# Fitting a nanobody to a bacterial globin

A protein surface that mixes oily and charged side chains poses a chemical problem: a binder must shield the nonpolar patches from water without stranding nearby charges. The target here, a globin domain-containing protein from Cognatishimia, presented such a mixture along its helices and loops. All structures and binding effects below were computed, and experiments might tell a different story.

Target sequence: MADLTKDEVKLIQDSYRGIKLQQGYLAEAFYRILFRNTPAARDLFPEEMSGQLEKFSDMLEFIVNNLSTPWLFTGKIKRLGRRHVNYNAEAEHYDLVGEALIQAVEDMAPRTLTDAEIAAWEKAYRGIASMMKDAAYTDAA

Starting nanobody: EVQLVESGGGLVQAGESLRLSCAASGSIFDIILMGWYRQPPGKQREGVAAINGDGIATYAESVKGRFAISKANAKNTVYLQMNSLRPEDTAVYYCKVVNSDGAYWGQGTQVTVSS

Co-folded model of the target and the binder:
Amino acid sequence: MADLTKDEVKLIQDSYRGIKLQQGYLAEAFYRILFRNTPAARDLFPEEMSGQLEKFSDMLEFIVNNLSTPWLFTGKIKRLGRRHVNYNAEAEHYDLVGEALIQAVEDMAPRTLTDAEIAAWEKAYRGIASMMKDAAYTDAA
Amino acid sequence: EVQLVESGGGLVQAGESLRLSCAASGSIFDIILMGWYRQPPGKQREGVAAINGDGIATYAESVKGRFAISKANAKNTVYLQMNSLRPEDTAVYYCKVVNSDGAYWGQGTQVTVSS
């Protein structure tokens, strides 16, 4: 998170605002892509998804709006990472989630995102995933 | 794969109406969203209206009350009824479909509203 430049934060926030017209659909797109690419992941989630879609949307919006002030969400991210230890979360799971997220963002965008915008989203996701993994394996010890 | 064919664009006077159509074919199952986007001259493409599989529609604030999105499931076609057109509605209008495989775009249809 400390590695995001002001320009990268702006690229993410501006592209996210362009998606916001269809913000409920972003969460649906994410989970459909994730479950298509990784069918076994479906078993980790409840059959009724409306609560999960809402939680995803709320967390994403909170993180995106506060990318310049990461201390506002770091504790939530670390708690989320610790919970994933109990679900046998592996590095490959974080990669699959990241791929589904970036694909969903690209699909829901009102235009083709630039390489810089995609890279900024990927960099932000890698930072969050790193926080989750560090919390899962370092603090749980 | 989804193929999209748009029609209905053209030149009209301010205050008039147009109806855009977008016929989808190919892998049209598992559709999350069908929608209309526009790119005004010299600006980035922006969302105009979208409709999901349940028929729930969303609209940009600038077009609420003037534009209506609808779909004809039997024809796999989404429509955009554009009423009370203004010169600022001038743009290339694009149809979009999203399923779990990705986003698919039409080639665009020009709408020009003269004052």
């Amino acid at each position: 998170m400390a590695d995001l430049t002001k320009d990268e934060v702006k690229l993410i926030q501006d592209s996210y605002r362009g998606i916001k017209l269809q913000q409920g659909y972003l969460a649906e797109a994410f989970y459909r892509i994730l479950f298509r690419n990784t069918p076994a992941a479906r078993d980790l989630f409840p059959e009724e998804m409306s609560g999960q879609l809402e939680k995803f949307s709320d967390m994403l919006e909170f993180i995106v709006n506060n990318l310049s002030t990461p201390w506002l969400f770091t504790g939530k991210i670390k708690r989320l990472g610790r919970r994933h230890v109990n679900y046998n979360a592996e590095a490959e799971h974080y990669d699959l989630v990241g791929e589904a997220l970036i694909q969903a963002v690209e699909d829901m965008a009102p235009r083709t995102l630039t390489d810089a915008e995609i890279a900024a989203w990927e960099k932000a996701y890698r930072g969050i995933a790193s926080m989750m993994k560090d919390a899962a394996y370092t603090d749980a010890a | 794969e989804v193929q999209l064919v748009e029609s209905g664009g053209g030149l009209v006077q301010a205050g008039e109406s147009l109806r855009l159509s977008c016929a989808a074919s190919g892998s049209i199952f598992d559709i999350i969203l069908m929608g209309w986007y526009r790119q005004p001259p010299g600006k980035q493409r922006e969302g105009v209206a979208a409709i999901n599989g349940d028929g729930i529609a969303t609209y940009a604030e600038s077009v609420k009350g003037r534009f209506a999105i609808s779909k004809a499931n039997a024809k796999n076609t989404v429509y955009l009824q554009m009423n009370s057109l203004r010169p600022e509605d001038t743009a290339v209008y694009y149809c979009k479909v999203v399923n779990s495989d990705g986003a698919y775009w039409g080639q665009g249809t020009q709408v020009t509203v003269s004052s």

Residues are numbered sequentially along each chain, not by an antibody scheme. Every replacement was made in the nanobody, and each mutant was built from and compared with the current lead. The starting nanobody, which held that role first, could not be placed on the target with confidence.

## 1. p.Gly102Leu

Replacing Gly102 in CDR3 with leucine was predicted to be deleterious. Neither version had a reliable binding orientation, so no contact could explain the result. Glycine stayed.

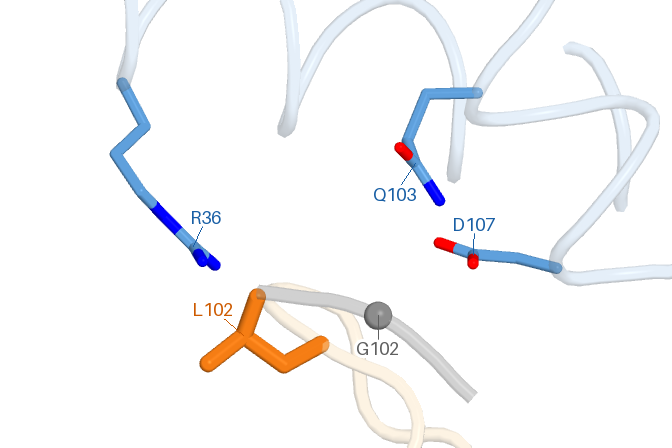
The p.Gly102Leu replacement with target Arg36, Gln103 and Asp107, showing the old side chain in gray, the new in orange and target residues in blue. Here and below, any dashes link polar atoms that lie close in one sampled model; the text counts only contacts that most of the models share.

## 2. p.Ala103Met

Predicted affinity fell when Ala103 in CDR3 became methionine. The longer, flexible side chain left the binding mode unresolved and was dropped.

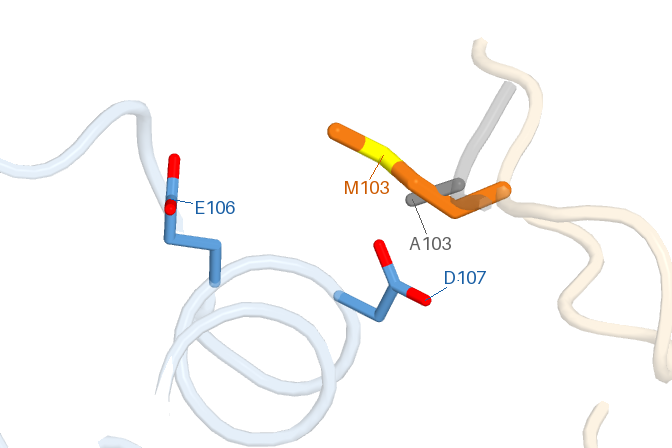
The p.Ala103Met replacement with target Glu106 and Asp107.

## 3. p.Asn52Asp

Aspartate in place of Asn52 in CDR2 was predicted to diminish binding. It added negative charge with little change in shape, but without a dependable complex the cause remained unknown. Asparagine was kept.

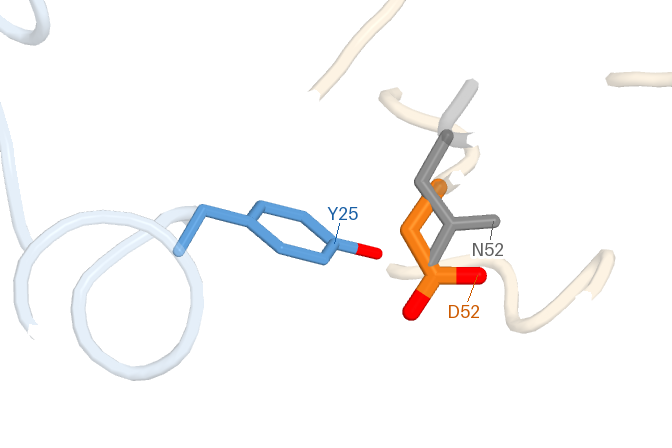
The p.Asn52Asp replacement with target Tyr25.

## 4. p.Asn52Val

Valine at the same position lowered predicted affinity, and the placement stayed uncertain. Neither an acidic nor a nonpolar substitute had improved on Asn52, which remained.

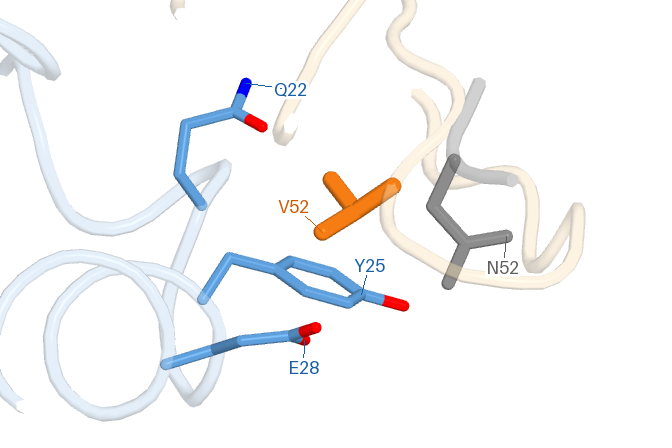
The p.Asn52Val replacement with target Gln22, Tyr25 and Glu28.

## 5. p.Ser100Leu

Changing Ser100 in CDR3 to leucine was predicted to boost binding, and a credible complex emerged. Leu100 nestled against target Arg32, Ile33 and Arg36, with backbone hydrogen bonds to target Arg36 and Gln103.

Arginine has a hydrocarbon stalk beneath its charged tip. Together with the isoleucine, those stalks probably formed an oily seat that serine was too small and polar to fill. This mutant became the current lead.

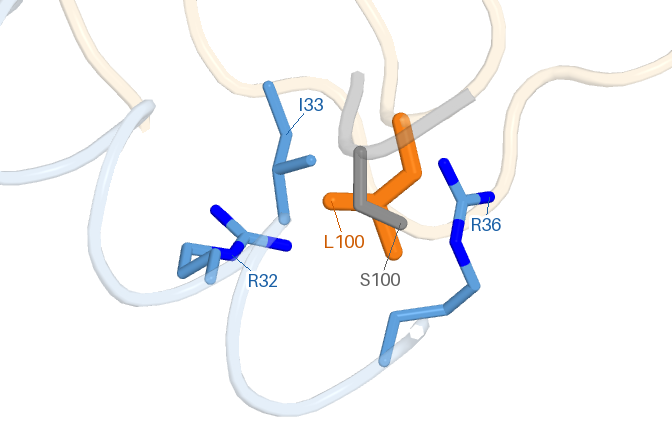
The p.Ser100Leu replacement with target Arg32, Ile33 and Arg36.

## 6. p.Ile32Met, p.Ile56Phe, p.Asn99Arg and p.Ala103Arg

These replacements, spread across all three CDRs, were together predicted to be deleterious. In the current lead, binder Ile32 lay against target Ala29 and Arg32, and binder Ile56 made a backbone hydrogen bond to target Tyr25. Binder Ala103 rested on target Asp107, which binder Asn99 only grazed.

The mutant lost its defined orientation, although arginines near an aspartate might have seemed attractive. No single replacement could be blamed, and none was kept.

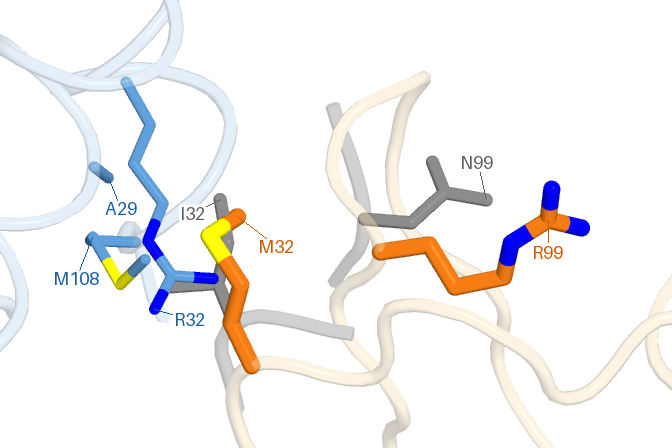
The p.Ile32Met and p.Asn99Arg replacements with target Ala29, Arg32 and Met108.

## 7. p.Ile32Leu

Predicted affinity dropped with leucine in place of Ile32 in CDR1. Both isomers lay against target Ala29 and Arg32, so the contacts did not explain the difference. Isoleucine was retained.

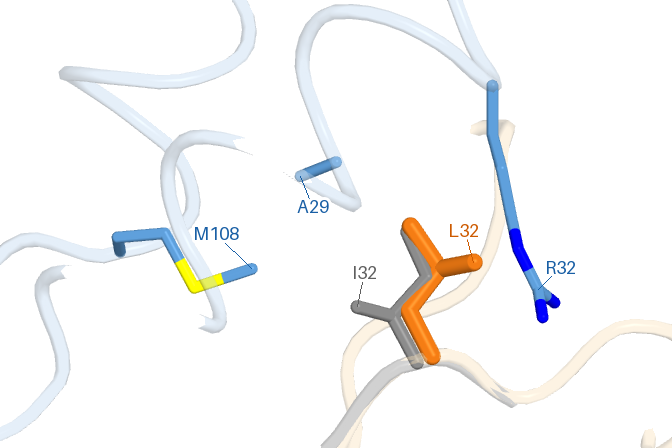
The p.Ile32Leu replacement with target Ala29, Arg32 and Met108.

## 8. p.Ala50Phe

Phenylalanine in place of Ala50 in CDR2 was predicted to be beneficial. Alanine had offered only a backbone hydrogen bond to target Tyr25. Phe50 preserved it and laid its ring against target Leu21, Gln22 and Tyr25, plausibly covering surface that a methyl group could not reach.

Binder framework residue Tyr37 also gained a hydrogen bond to the backbone of target Met108. The mutant took over as the current lead.

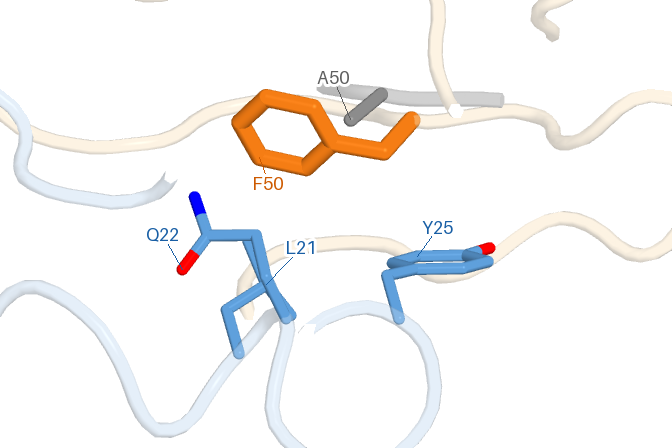
The p.Ala50Phe replacement with target Leu21, Gln22 and Tyr25.

## 9. p.Ile32Met

Made alone, the replacement of Ile32 with methionine was predicted to be neutral. Isoleucine now touched target Glu28, Ala29 and Arg32, whereas methionine reached only Ala29 and Arg32. The Glu28 contact therefore seemed dispensable, and the current lead kept isoleucine.

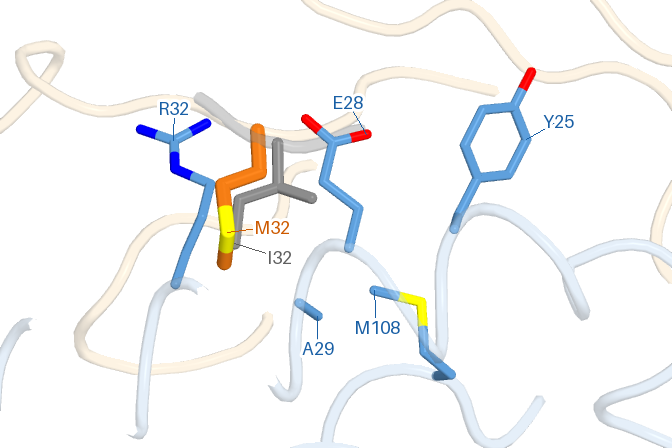
The p.Ile32Met replacement with target Tyr25, Glu28, Ala29, Arg32 and Met108.

## 10. p.Gly102Arg

Predicted affinity rose when Gly102 in CDR3 became arginine. Like glycine, it only brushed target Gln103 and Asp107, while binder Ile31 gained a backbone hydrogen bond to target Arg32.

Longer-range attraction to Asp107 may have helped, which would fit the lack of benefit from uncharged leucine earlier, but no salt bridge appeared. Arg102 was carried forward.

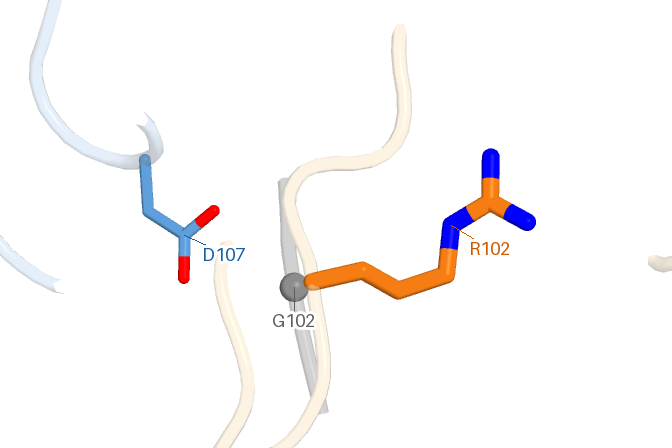
The p.Gly102Arg replacement with target Asp107.

## 11. p.Leu33Val

Shortening Leu33 in CDR1 to valine was predicted to boost binding. Both side chains sat against target Tyr25 and Met108, leaving the gain unexplained by contacts. Val33 joined the current lead.

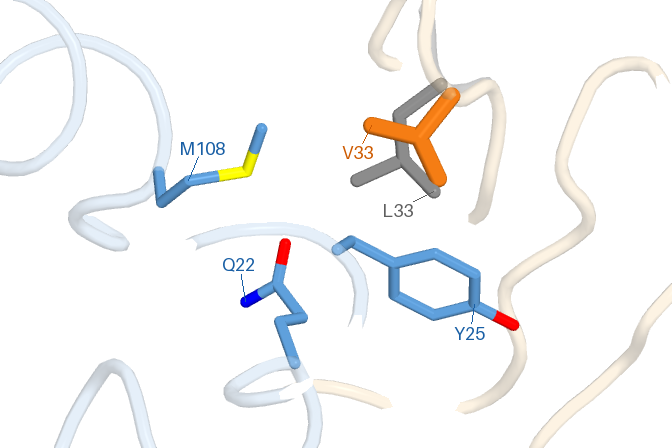
The p.Leu33Val replacement with target Gln22, Tyr25 and Met108.

## 12. p.Val33Phe, p.Ile51Met, p.Ile56Leu and p.Tyr59Val

Combining this CDR1 replacement with three in CDR2 raised predicted affinity. Phe33 kept valine's contacts with target Tyr25 and Met108 and extended to target Gln22. Met51, like the isoleucine before it, only skimmed Tyr25, and Leu56 preserved the backbone hydrogen bond to that residue. Val59 gave up tyrosine's faint contact with target Leu21.

The surroundings shifted too. Binder Tyr37 settled against target Gln22 but lost its bond to the Met108 backbone. Target Glu28 lost contact with binder Ile32, met binder Asn52 and came close to the similarly charged binder Asp54. The bond from binder Ile31 to target Arg32 disappeared.

Credit could not be divided among the replacements, and all four entered the current lead.

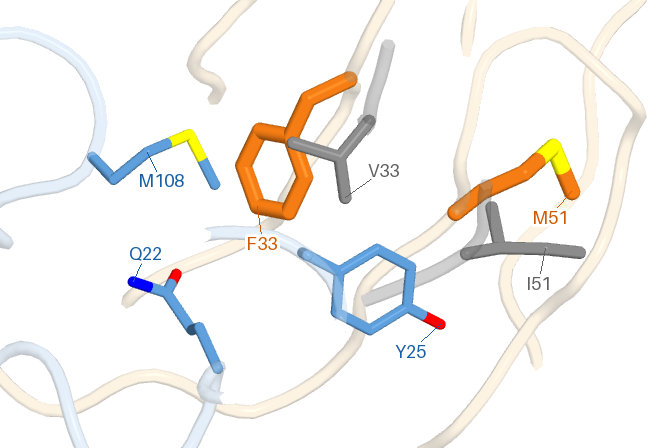
The p.Val33Phe and p.Ile51Met replacements with target Gln22, Tyr25 and Met108.

## 13. p.Phe33Leu

Returning position 33 to leucine was predicted to diminish binding. Contacts with target Tyr25 and Met108 survived, but both this residue and binder Tyr37 lost their packing against target Gln22. Binder Ile31 regained its backbone bond to target Arg32, apparently without compensating.

The ring's wider reach probably mattered, and Phe33 stayed. Size alone was no explanation, however, since the smaller valine had also outperformed leucine.

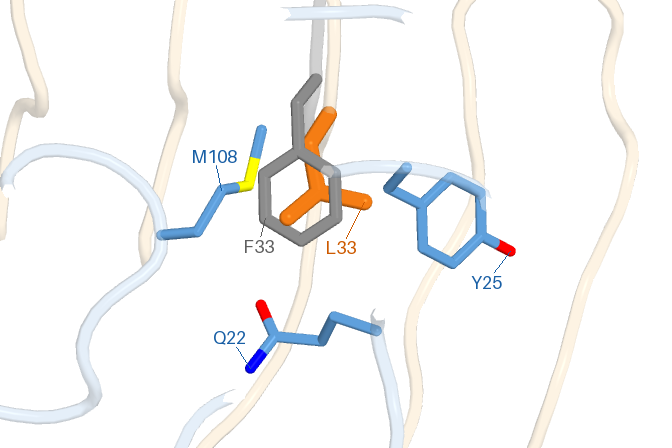
The p.Phe33Leu replacement with target Gln22, Tyr25 and Met108.

## 14. p.Ala103Val

Predicted affinity fell sharply when Ala103 in CDR3 became valine. Either residue rested on target Asp107, but the mutant lost the backbone hydrogen bond from binder Leu100 to target Gln103.

Extra bulk may have nudged the loop out of position, consistent with the poorer showing of the earlier methionine and arginine mutants here. Alanine was kept.

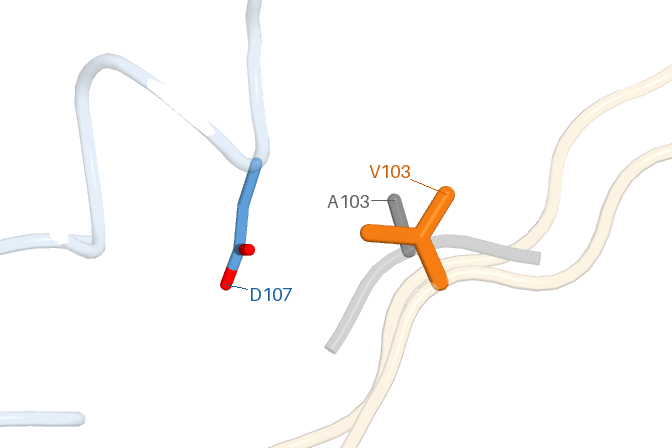
The p.Ala103Val replacement with target Asp107.

## 15. p.Ile32Val, p.Phe50Tyr, p.Met51Asn and p.Thr58Ile

This set of CDR1 and CDR2 replacements was predicted to be strongly deleterious, and the complex could no longer be modelled reliably. In the current lead, binder Ile32 met target Ala29 and Arg32. Binder Phe50 covered target Gln22 and Tyr25, binder Met51 grazed Tyr25, and binder Thr58 hydrogen-bonded to Tyr25 through both backbone and side chain.

Isoleucine lacks threonine's hydroxyl, while tyrosine adds one to a packed ring. Either could have been costly, but neither was tested alone. The whole set was discarded.

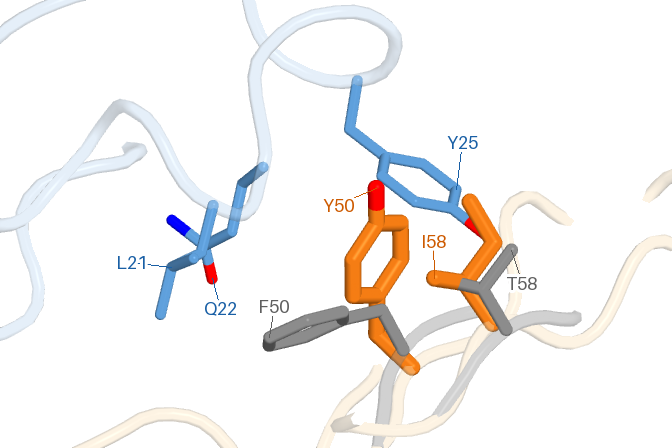
The p.Phe50Tyr and p.Thr58Ile replacements with target Leu21, Gln22 and Tyr25, with the mutant laid onto the earlier design's pose.

## 16. p.Leu100Asp

Aspartate in place of Leu100 in CDR3 caused a steep fall in predicted affinity. Leucine had packed against target Arg32, Ile33 and Arg36 and made backbone bonds to target Arg36 and Gln103, whereas the mutant had no trustworthy placement.

Despite the neighbouring positive charges, this spot appeared to need nonpolar bulk, which both aspartate and the original serine lacked. Leucine remained.

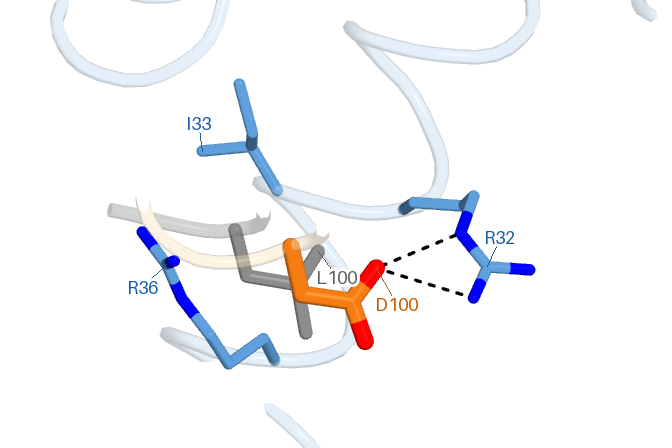
The p.Leu100Asp replacement with target Arg32, Ile33 and Arg36.

## The resulting nanobody

Mutant 12 was the best overall, with a confidently modelled interface and far higher predicted affinity than the start. It carried p.Leu33Phe, p.Ala50Phe, p.Ile51Met, p.Ile56Leu, p.Tyr59Val, p.Ser100Leu and p.Gly102Arg.

Final sequence: EVQLVESGGGLVQAGESLRLSCAASGSIFDIIFMGWYRQPPGKQREGVAFMNGDGLATVAESVKGRFAISKANAKNTVYLQMNSLRPEDTAVYYCKVVNLDRAYWGQGTQVTVSS

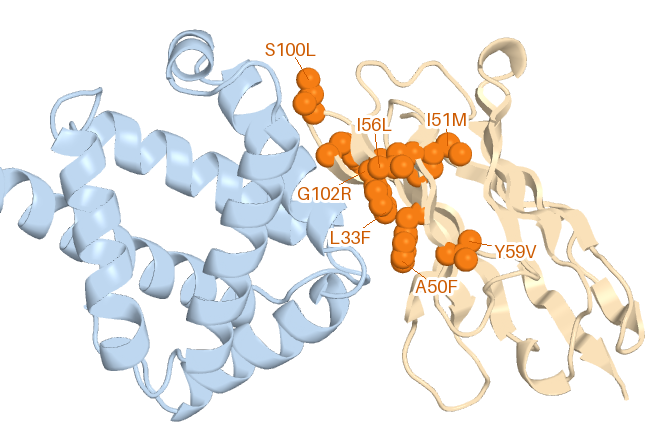
The whole final complex, with the target in pale blue, the binder in pale orange and side chains that differ from the start as orange spheres.

## What this target wants from a binder

The predictions favored nonpolar packing in two areas. Binder Leu100 occupied the seat formed by target Arg32, Ile33 and Arg36, with binder Ile32 against target Ala29 and Arg32. Aromatic rings at binder positions 33 and 50 covered target Gln22 and Tyr25, and Phe33 also reached target Met108. Supporting contacts came from binder Val98 on target Asp107 and Met108, and from binder Tyr37 and Trp105 on target Pro110.

Polar partners completed the modelled interface, though most were never varied alone. Binder Asp101 formed a salt bridge with target Arg36, and binder Lys96 bonded to the backbone of target Asp107, Met108 and Ala109. Binder Tyr37, Asn52 and Thr58 hydrogen-bonded to target Gln22, Glu28 and Tyr25, respectively. The closeness of binder Asp54 to target Glu28 remained a possible, untested liability.

The predictions also favored arginine at binder position 102, asparagine at 52 and a small alanine at 103. They argued against leucine at 32 or 33, added bulk at 103, and a small polar or acidic side chain at 100.